# Nanobody mutations at the surface of a DUF305 protein

Our starting design is a 118-residue nanobody modelled against a helical surface of its target, a DUF305 domain-containing protein from Streptosporangiales. Every structure and outcome here is a prediction, with no measurement behind it.

Target sequence: MAGLSLLLAAACAPPDDGPPVNAEDVMFVQMMVQHHRQGIEIAKLGAARATDPELKTLTAAIESTQQSEVEMMLRWLHSWDQPLTPAKDAHDHHGGMPETDVKQIQALKRSRNFEYDLCNLLIAHQDDAVQMAAAEVSGGANPEVQKWAAQVQTSRKGQIDLMMELIKK

Starting nanobody: EVQLVESGGGLVQPGGSLTLSCAASGFTFSDFQMAWYRQAPGKKRELVAGVDVDGGTNYMDSVKGRFTISRDNAKNSVYLQMNSLRAEDTAVYYCAALDSILDFKLYWGQGTLVTVSS

The predicted pose of the binder on its target:
Amino acid sequence: MAGLSLLLAAACAPPDDGPPVNAEDVMFVQMMVQHHRQGIEIAKLGAARATDPELKTLTAAIESTQQSEVEMMLRWLHSWDQPLTPAKDAHDHHGGMPETDVKQIQALKRSRNFEYDLCNLLIAHQDDAVQMAAAEVSGGANPEVQKWAAQVQTSRKGQIDLMMELIKK
Amino acid sequence: EVQLVESGGGLVQPGGSLTLSCAASGFTFSDFQMAWYRQAPGKKRELVAGVDVDGGTNYMDSVKGRFTISRDNAKNSVYLQMNSLRAEDTAVYYCAALDSILDFKLYWGQGTLVTVSS
Repeated sequence: MAGLSLLLAAACAPPDDGPPVNAEDVMFVQMMVQHHRQGIEIAKLGAARATDPELKTLTAAIESTQQSEVEMMLRWLHSWDQPLTPAKDAHDHHGGMPETDVKQIQALKRSRNFEYDLCNLLIAHQDDAVQMAAAEVSGGANPEVQKWAAQVQTSRKGQIDLMMELIKK
Repeated sequence: EVQLVESGGGLVQPGGSLTLSCAASGFTFSDFQMAWYRQAPGKKRELVAGVDVDGGTNYMDSVKGRFTISRDNAKNSVYLQMNSLRAEDTAVYYCAALDSILDFKLYWGQGTLVTVSS
């Protein structure tokens, strides 16, 4: 078996095994799926309960966009043959699960200043997403995931800016 | 890039009707949420009506039942049908587009004046 034919065969192989994927890519996507599900729950509360039509519009947009992103991320995990949730000990190394939890969402439901508290919770939640995305841009290996992570930084900063403007009025 | 051009403003008597139109170009129209805002003299700009990418609508309370927003993705246009107009509806009306996919920025038209006066 000549080494020449092996080198040419490797160079000519179809790219059907896909681009590289490292542990950082997998952890980022697994964590972002869980983070997004929390964000969608918060956004649904805004779309249902906000009286300010601008805030209703924004939270409906966030809900719709993040649902589509969850579907994309699940397709990535499936295509990599990876679990849909992170391993229990893995989140200790990559910033853990998102800071927003069930208690914060329940407190929001009881809030006497719902729209202000909704915006602040979403701002903090989306800032967490910006930080998770920055880690993927620097430590990931998959170009498609890294490109999307950079877009997450841009889009979530835009959402934060809009919510900050809504608080001021 | 993003261009929004409003039309249909004018002078109308109380109880009258107007239809505002907004022609959009420079972006994938069906991917944007569309809205009408207004600004009366001495007041802050406020959302009047919005329509999302799936056709869901919302309205400020004072215009519910009188105003209808709609979009036509084939014509890259958004409309505001204004019925039962009142003096307090006098304002410059702005078309706005929200990029809910890439940057979550609002893009604005130049505005069209609606004057409701007897």

We number each chain sequentially, without an antibody numbering scheme. In the nanobody's framework, Tyr37 hydrogen-bonds to target Glu54, and Leu47 rests against Pro53 and Glu54. Gln33 in CDR1 meets target Ala61, while Asn58 in CDR2 hydrogen-bonds to target Thr57. CDR3 reaches the target through Ser100, Leu102, Phe104 and Leu106. Each design is compared with the baseline, the best so far, beginning with this one.

1. Is Phe104Asn, in CDR3, a favourable change for binding? Result: No, it is predicted to be highly unfavourable, and the baseline stands. Phe104 nestles among target Leu58, Ala61, Ile62, Gly158, Gln159 and Leu162. With asparagine, no reliable binding pose emerges. A small polar amide probably cannot replace an aromatic ring on this largely hydrophobic patch.

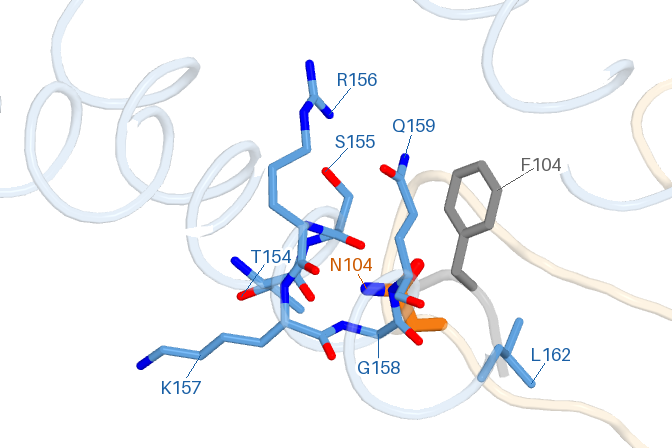
Phe104Asn overlaid on the baseline pose, with the old side chain gray, the new one orange and target residues, including Gly158, Gln159 and Leu162, blue. The close-ups each come from a single predicted structure, whose polar contacts are dashed; the text counts only contacts that most of the models share.

2. Does Asn58Asp, in CDR2, give the target a stronger partner than the baseline? Result: No, a much weaker one is predicted, so Asn58 stays. Asparagine hydrogen-bonds to target Thr57, whereas the aspartate design cannot be placed with confidence. The shapes are similar, which suggests that losing a hydrogen-bond donor or adding negative charge is responsible.

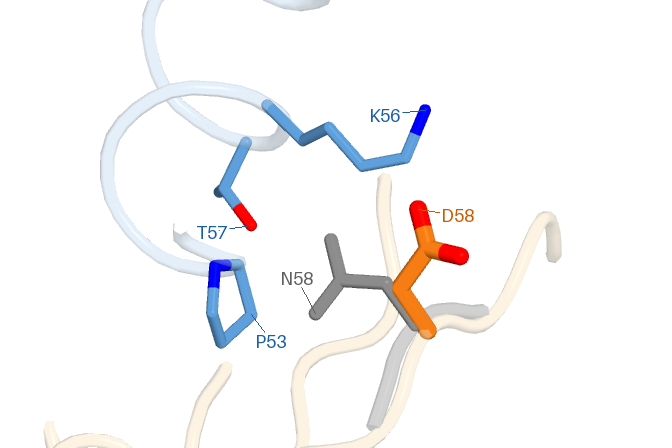
Asn58Asp overlaid on the baseline pose, beside target Pro53, Lys56 and Thr57.

3. Would Leu102Lys, in CDR3, be a gain or a loss? Result: A large predicted loss, and we set it aside. Leu102 lies against target Gln151 and shares a backbone-to-backbone hydrogen bond with target Ser155. Lysine leaves the pose uncertain, perhaps because a long, charged side chain is hard to accommodate so close to the helix.

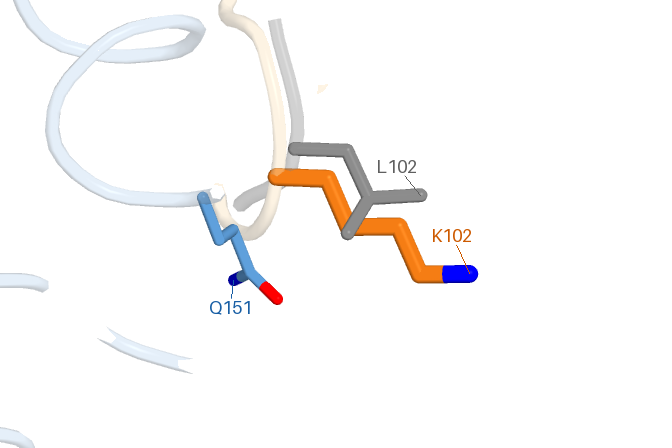
Leu102Lys overlaid on the baseline pose, beside target Gln151.

4. Does Ser100Ala, in CDR3, help or hurt? Result: Neither; predicted binding is about the same, and the baseline keeps serine. Both residues hydrogen-bond to target Thr65 through their own backbone. That bond needs no side-chain hydroxyl, which may explain why removing one matters so little.

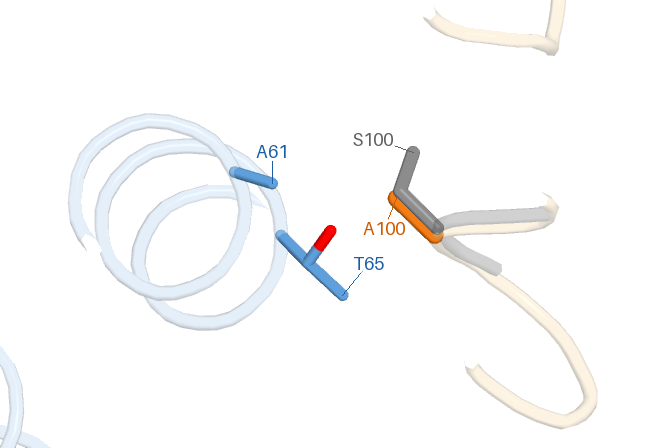
Ser100Ala with target Ala61 and Thr65.

5. Should we expect Phe104Glu to boost binding? Result: No, expect a steep decline, so the baseline is unchanged. The CDR3 ring that lay against target Leu58, Ile62 and Leu162 becomes a carboxylate, and the model finds no dependable pose. Burying a charge among those nonpolar side chains would presumably be costly.

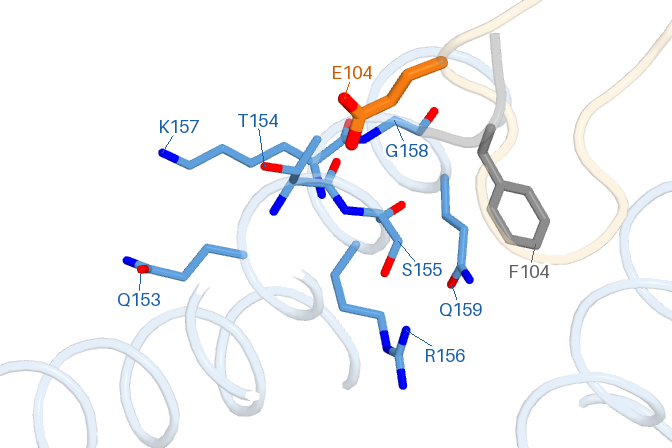
Phe104Glu overlaid on the baseline pose, near target Ser155, Gly158 and Gln159.

6. Could you say whether Leu106Ala, in CDR3, is favourable? Result: No, it is computed to be strongly unfavourable and is dropped. Leu106 leans on target Leu162, while the alanine design has no convincing placement. A lone methyl group is probably too short to maintain hydrophobic contact there.

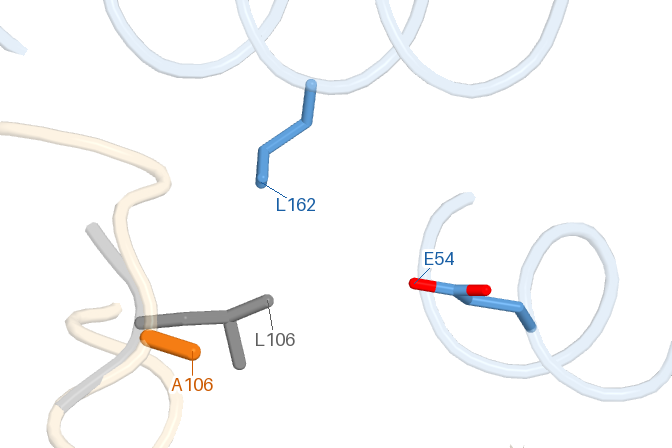
Leu106Ala overlaid on the baseline pose, near target Glu54 and Leu162.

7. Would Asp103Met, in CDR3, make the nanobody a stronger partner? Result: No, a far weaker one by prediction, so we retain aspartate. Asp103 only grazes target Thr154, Ser155 and Gly158, yet methionine leaves the complex without a trustworthy pose. Such light contacts do not explain the loss, though aspartate might help shape the loop.

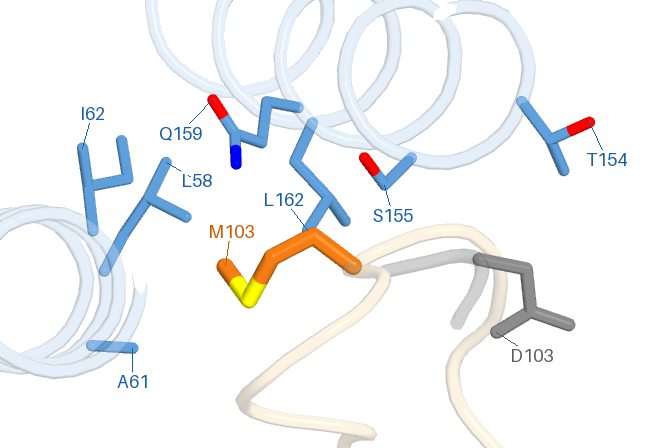
Asp103Met overlaid on the baseline pose, with target residues including Thr154, Ser155 and Gln159.

8. Is Ser100Leu a gain or a loss for binding? Result: Neither one, according to the prediction, and Ser100 remains. Leucine rests against target Thr65 where serine made a backbone hydrogen bond, and the nanobody's Phe104 loses its packing against target Leu162. With alanine also tolerated, this CDR3 position seems fairly indifferent to side-chain size.

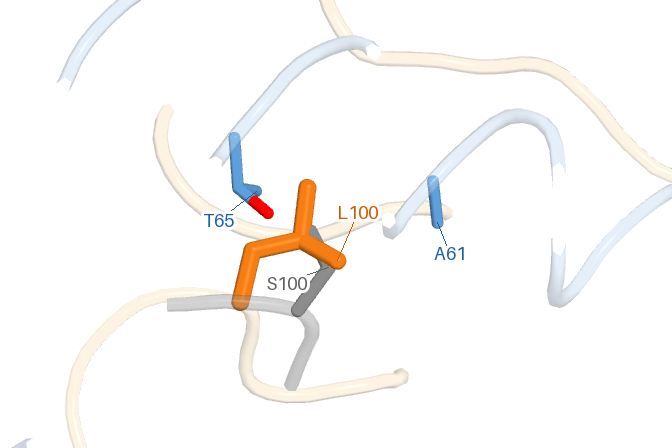
Ser100Leu with target Ala61 and Thr65.

9. Does Asp52Gln, in CDR2, help or hurt? Result: It helps predicted binding, and this design becomes the baseline. Asp52 has no consistent contact with the target, whereas glutamine brushes Thr57, Ala60 and Ala61. A longer, neutral side chain plausibly suits this uncharged patch better, although the new contacts are too light to settle the matter.

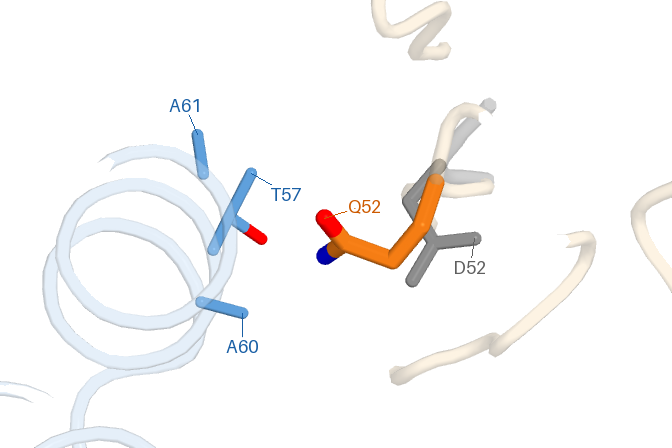
Asp52Gln with target Thr57, Ala60 and Ala61.

10. Should we expect a boost from Leu102Gly? Result: Yes, a boost is predicted, and Gly102 joins Gln52 in the baseline. Leucine's packing against target Gln151 and its backbone bond to Ser155 give way to faint contact with both. Elsewhere, the nanobody's Asn58 gains a hydrogen bond to the backbone of target Pro53. Glycine's small size and flexibility may let CDR3, and with it the whole nanobody, settle in a way that neither leucine nor lysine allows.

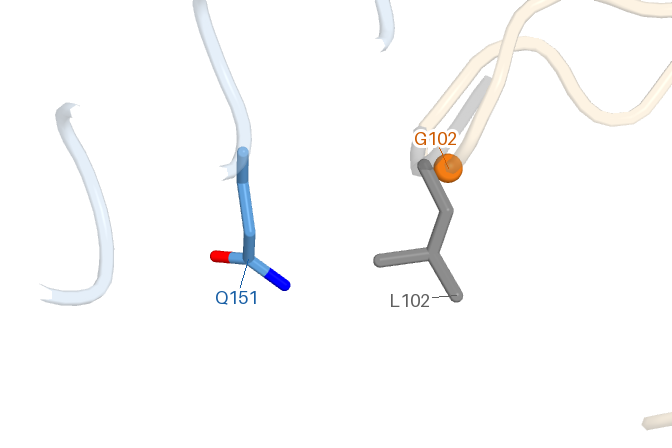
Leu102Gly with target Gln151.

11. Is Leu98Pro, in CDR3, a favourable mutation? Result: No, the prediction is sharply unfavourable, and Leu98 is kept. Leucine only skims target Ala61 and Leu162, but with proline the pose becomes unreliable. Proline restricts the backbone and removes its amide hydrogen, so a distorted loop seems a likelier cause than those lost contacts.

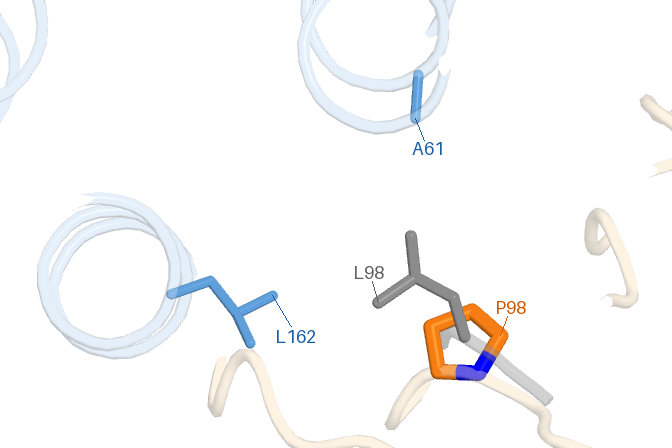
Leu98Pro overlaid on the baseline pose, near target Ala61 and Leu162.

12. Does Phe104Tyr offer the target a stronger partner? Result: No, a much weaker one is computed, and phenylalanine stays. In this baseline, Phe104 fits among target Leu58, Ala61, Ile62, Ser155, Gly158, Gln159 and Leu162. Tyrosine adds just a hydroxyl, yet no secure pose results. The pocket may lack either room or a hydrogen-bond partner for it, consistent with the losses for polar asparagine and glutamate.

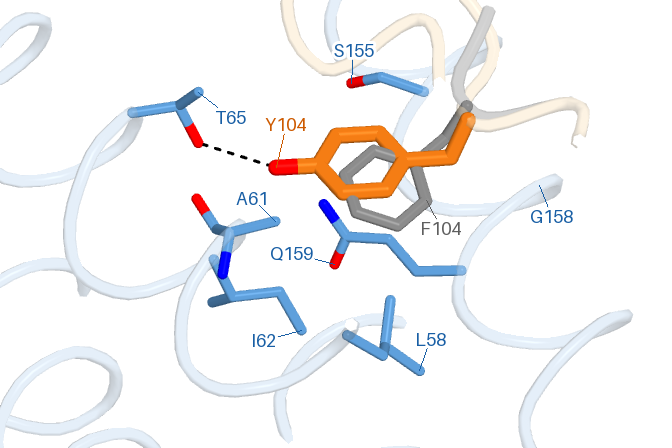
Phe104Tyr with target residues including Leu58, Ala61, Ile62 and Gln159.

13. Would Leu106Trp be a gain or a loss? Result: A large predicted gain, which we carry into the baseline. By now Leu106 makes only glancing contact with target Glu54 and Leu162, whereas tryptophan presses against Thr57, Leu58 and Leu162. The nanobody's Leu47 also gains packing against target Thr57, while its Gln52 hydrogen-bonds to the Thr57 backbone and rests on Ala60. The broad indole ring probably bridges the two helical stretches and seats the neighbouring residues more closely.

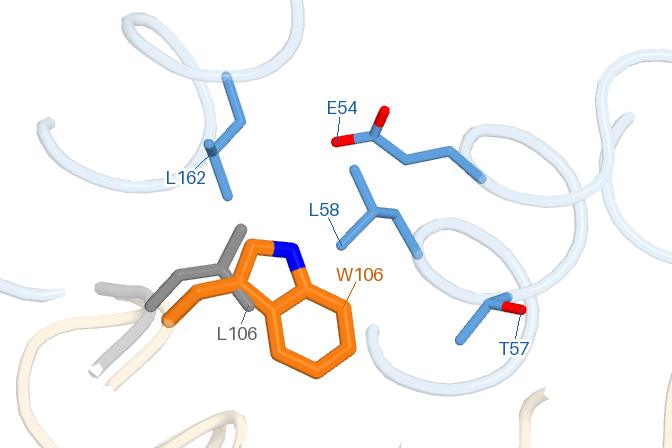
Leu106Trp with target Glu54, Thr57, Leu58 and Leu162.

14. Does Trp106Ser help or hurt? Result: It hurts predicted binding severely, so Trp106 remains. The ring covering target Thr57, Leu58 and Leu162 is gone, and the nanobody's placement becomes uncertain. Taken with alanine and leucine, serine suggests that this CDR3 position depends on hydrophobic bulk.

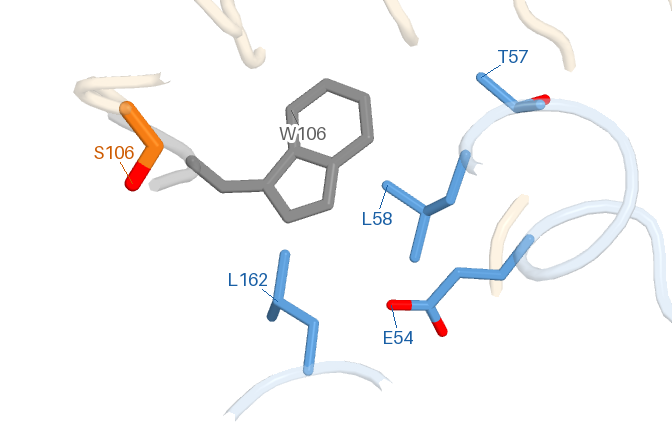
Trp106Ser overlaid on the baseline pose, near target Glu54, Thr57, Leu58 and Leu162.

15. Should we expect Gln33Val, in CDR1, to boost binding? Result: No, expect essentially no change, and the baseline keeps glutamine. Gln33 sits against target Ala61, while valine lightly brushes Thr57 and Ala61. The nanobody also loses Ser100's hydrogen bond to target Thr65 and Trp106's packing against target Thr57, so those particular contacts may be dispensable.

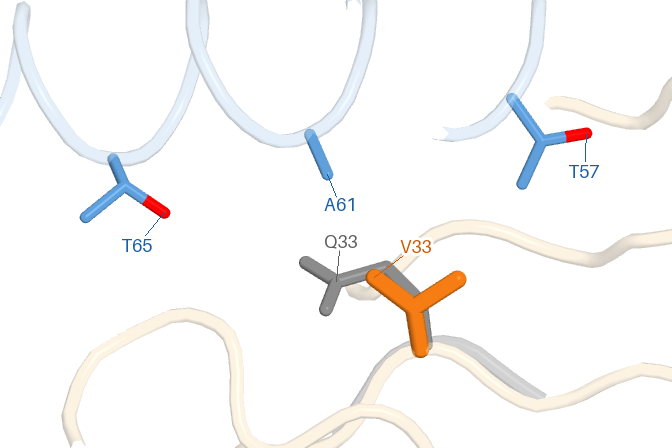
Gln33Val with target Thr57, Ala61 and Thr65.

The best design overall carries Asp52Gln, Leu102Gly and Leu106Trp. It is predicted to bind far better than the start, and its interface is modelled with confidence.

Final nanobody: EVQLVESGGGLVQPGGSLTLSCAASGFTFSDFQMAWYRQAPGKKRELVAGVQVDGGTNYMDSVKGRFTISRDNAKNSVYLQMNSLRAEDTAVYYCAALDSIGDFKWYWGQGTLVTVSS

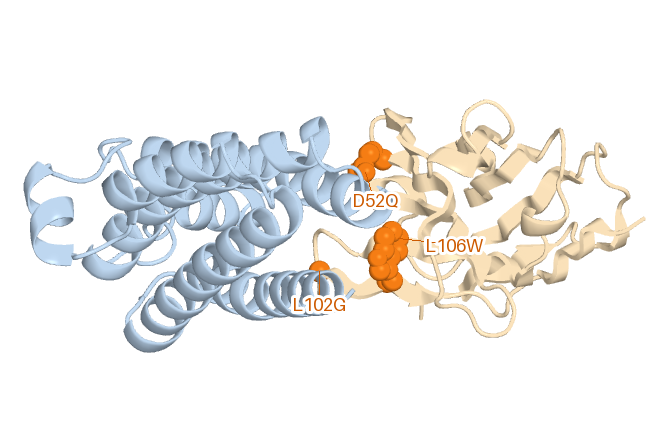
The final complex, with the target pale blue, the nanobody pale orange and the side chains that differ from the start as orange spheres.

So what does this target want from a binder? The predictions favour a hydrophobic core supplied by CDR3: phenylalanine at 104 among target Leu58, Ala61, Ile62 and Leu162, and tryptophan at 106 across target Thr57, Leu58 and Leu162. Beside that core, they favour neutral amides over aspartate in CDR2, where Gln52 and Asn58 both hydrogen-bond to target Thr57. Glycine is the preferred residue of those tried at 102, and in the final model its backbone hydrogen-bonds to target Gln151. Framework Tyr37 and Leu47 cover the area around target Glu54, though no mutation tests them.

Nanobody positions 33 and 100 tolerate the substitutions tried, without predicted benefit. The predictions argue against polar groups at 104, even tyrosine's hydroxyl, and against small side chains at 106. They also disfavour aspartate at 58, lysine at 102, proline at 98 and methionine at 103, so keep Leu98 and Asp103 even where their contacts look modest.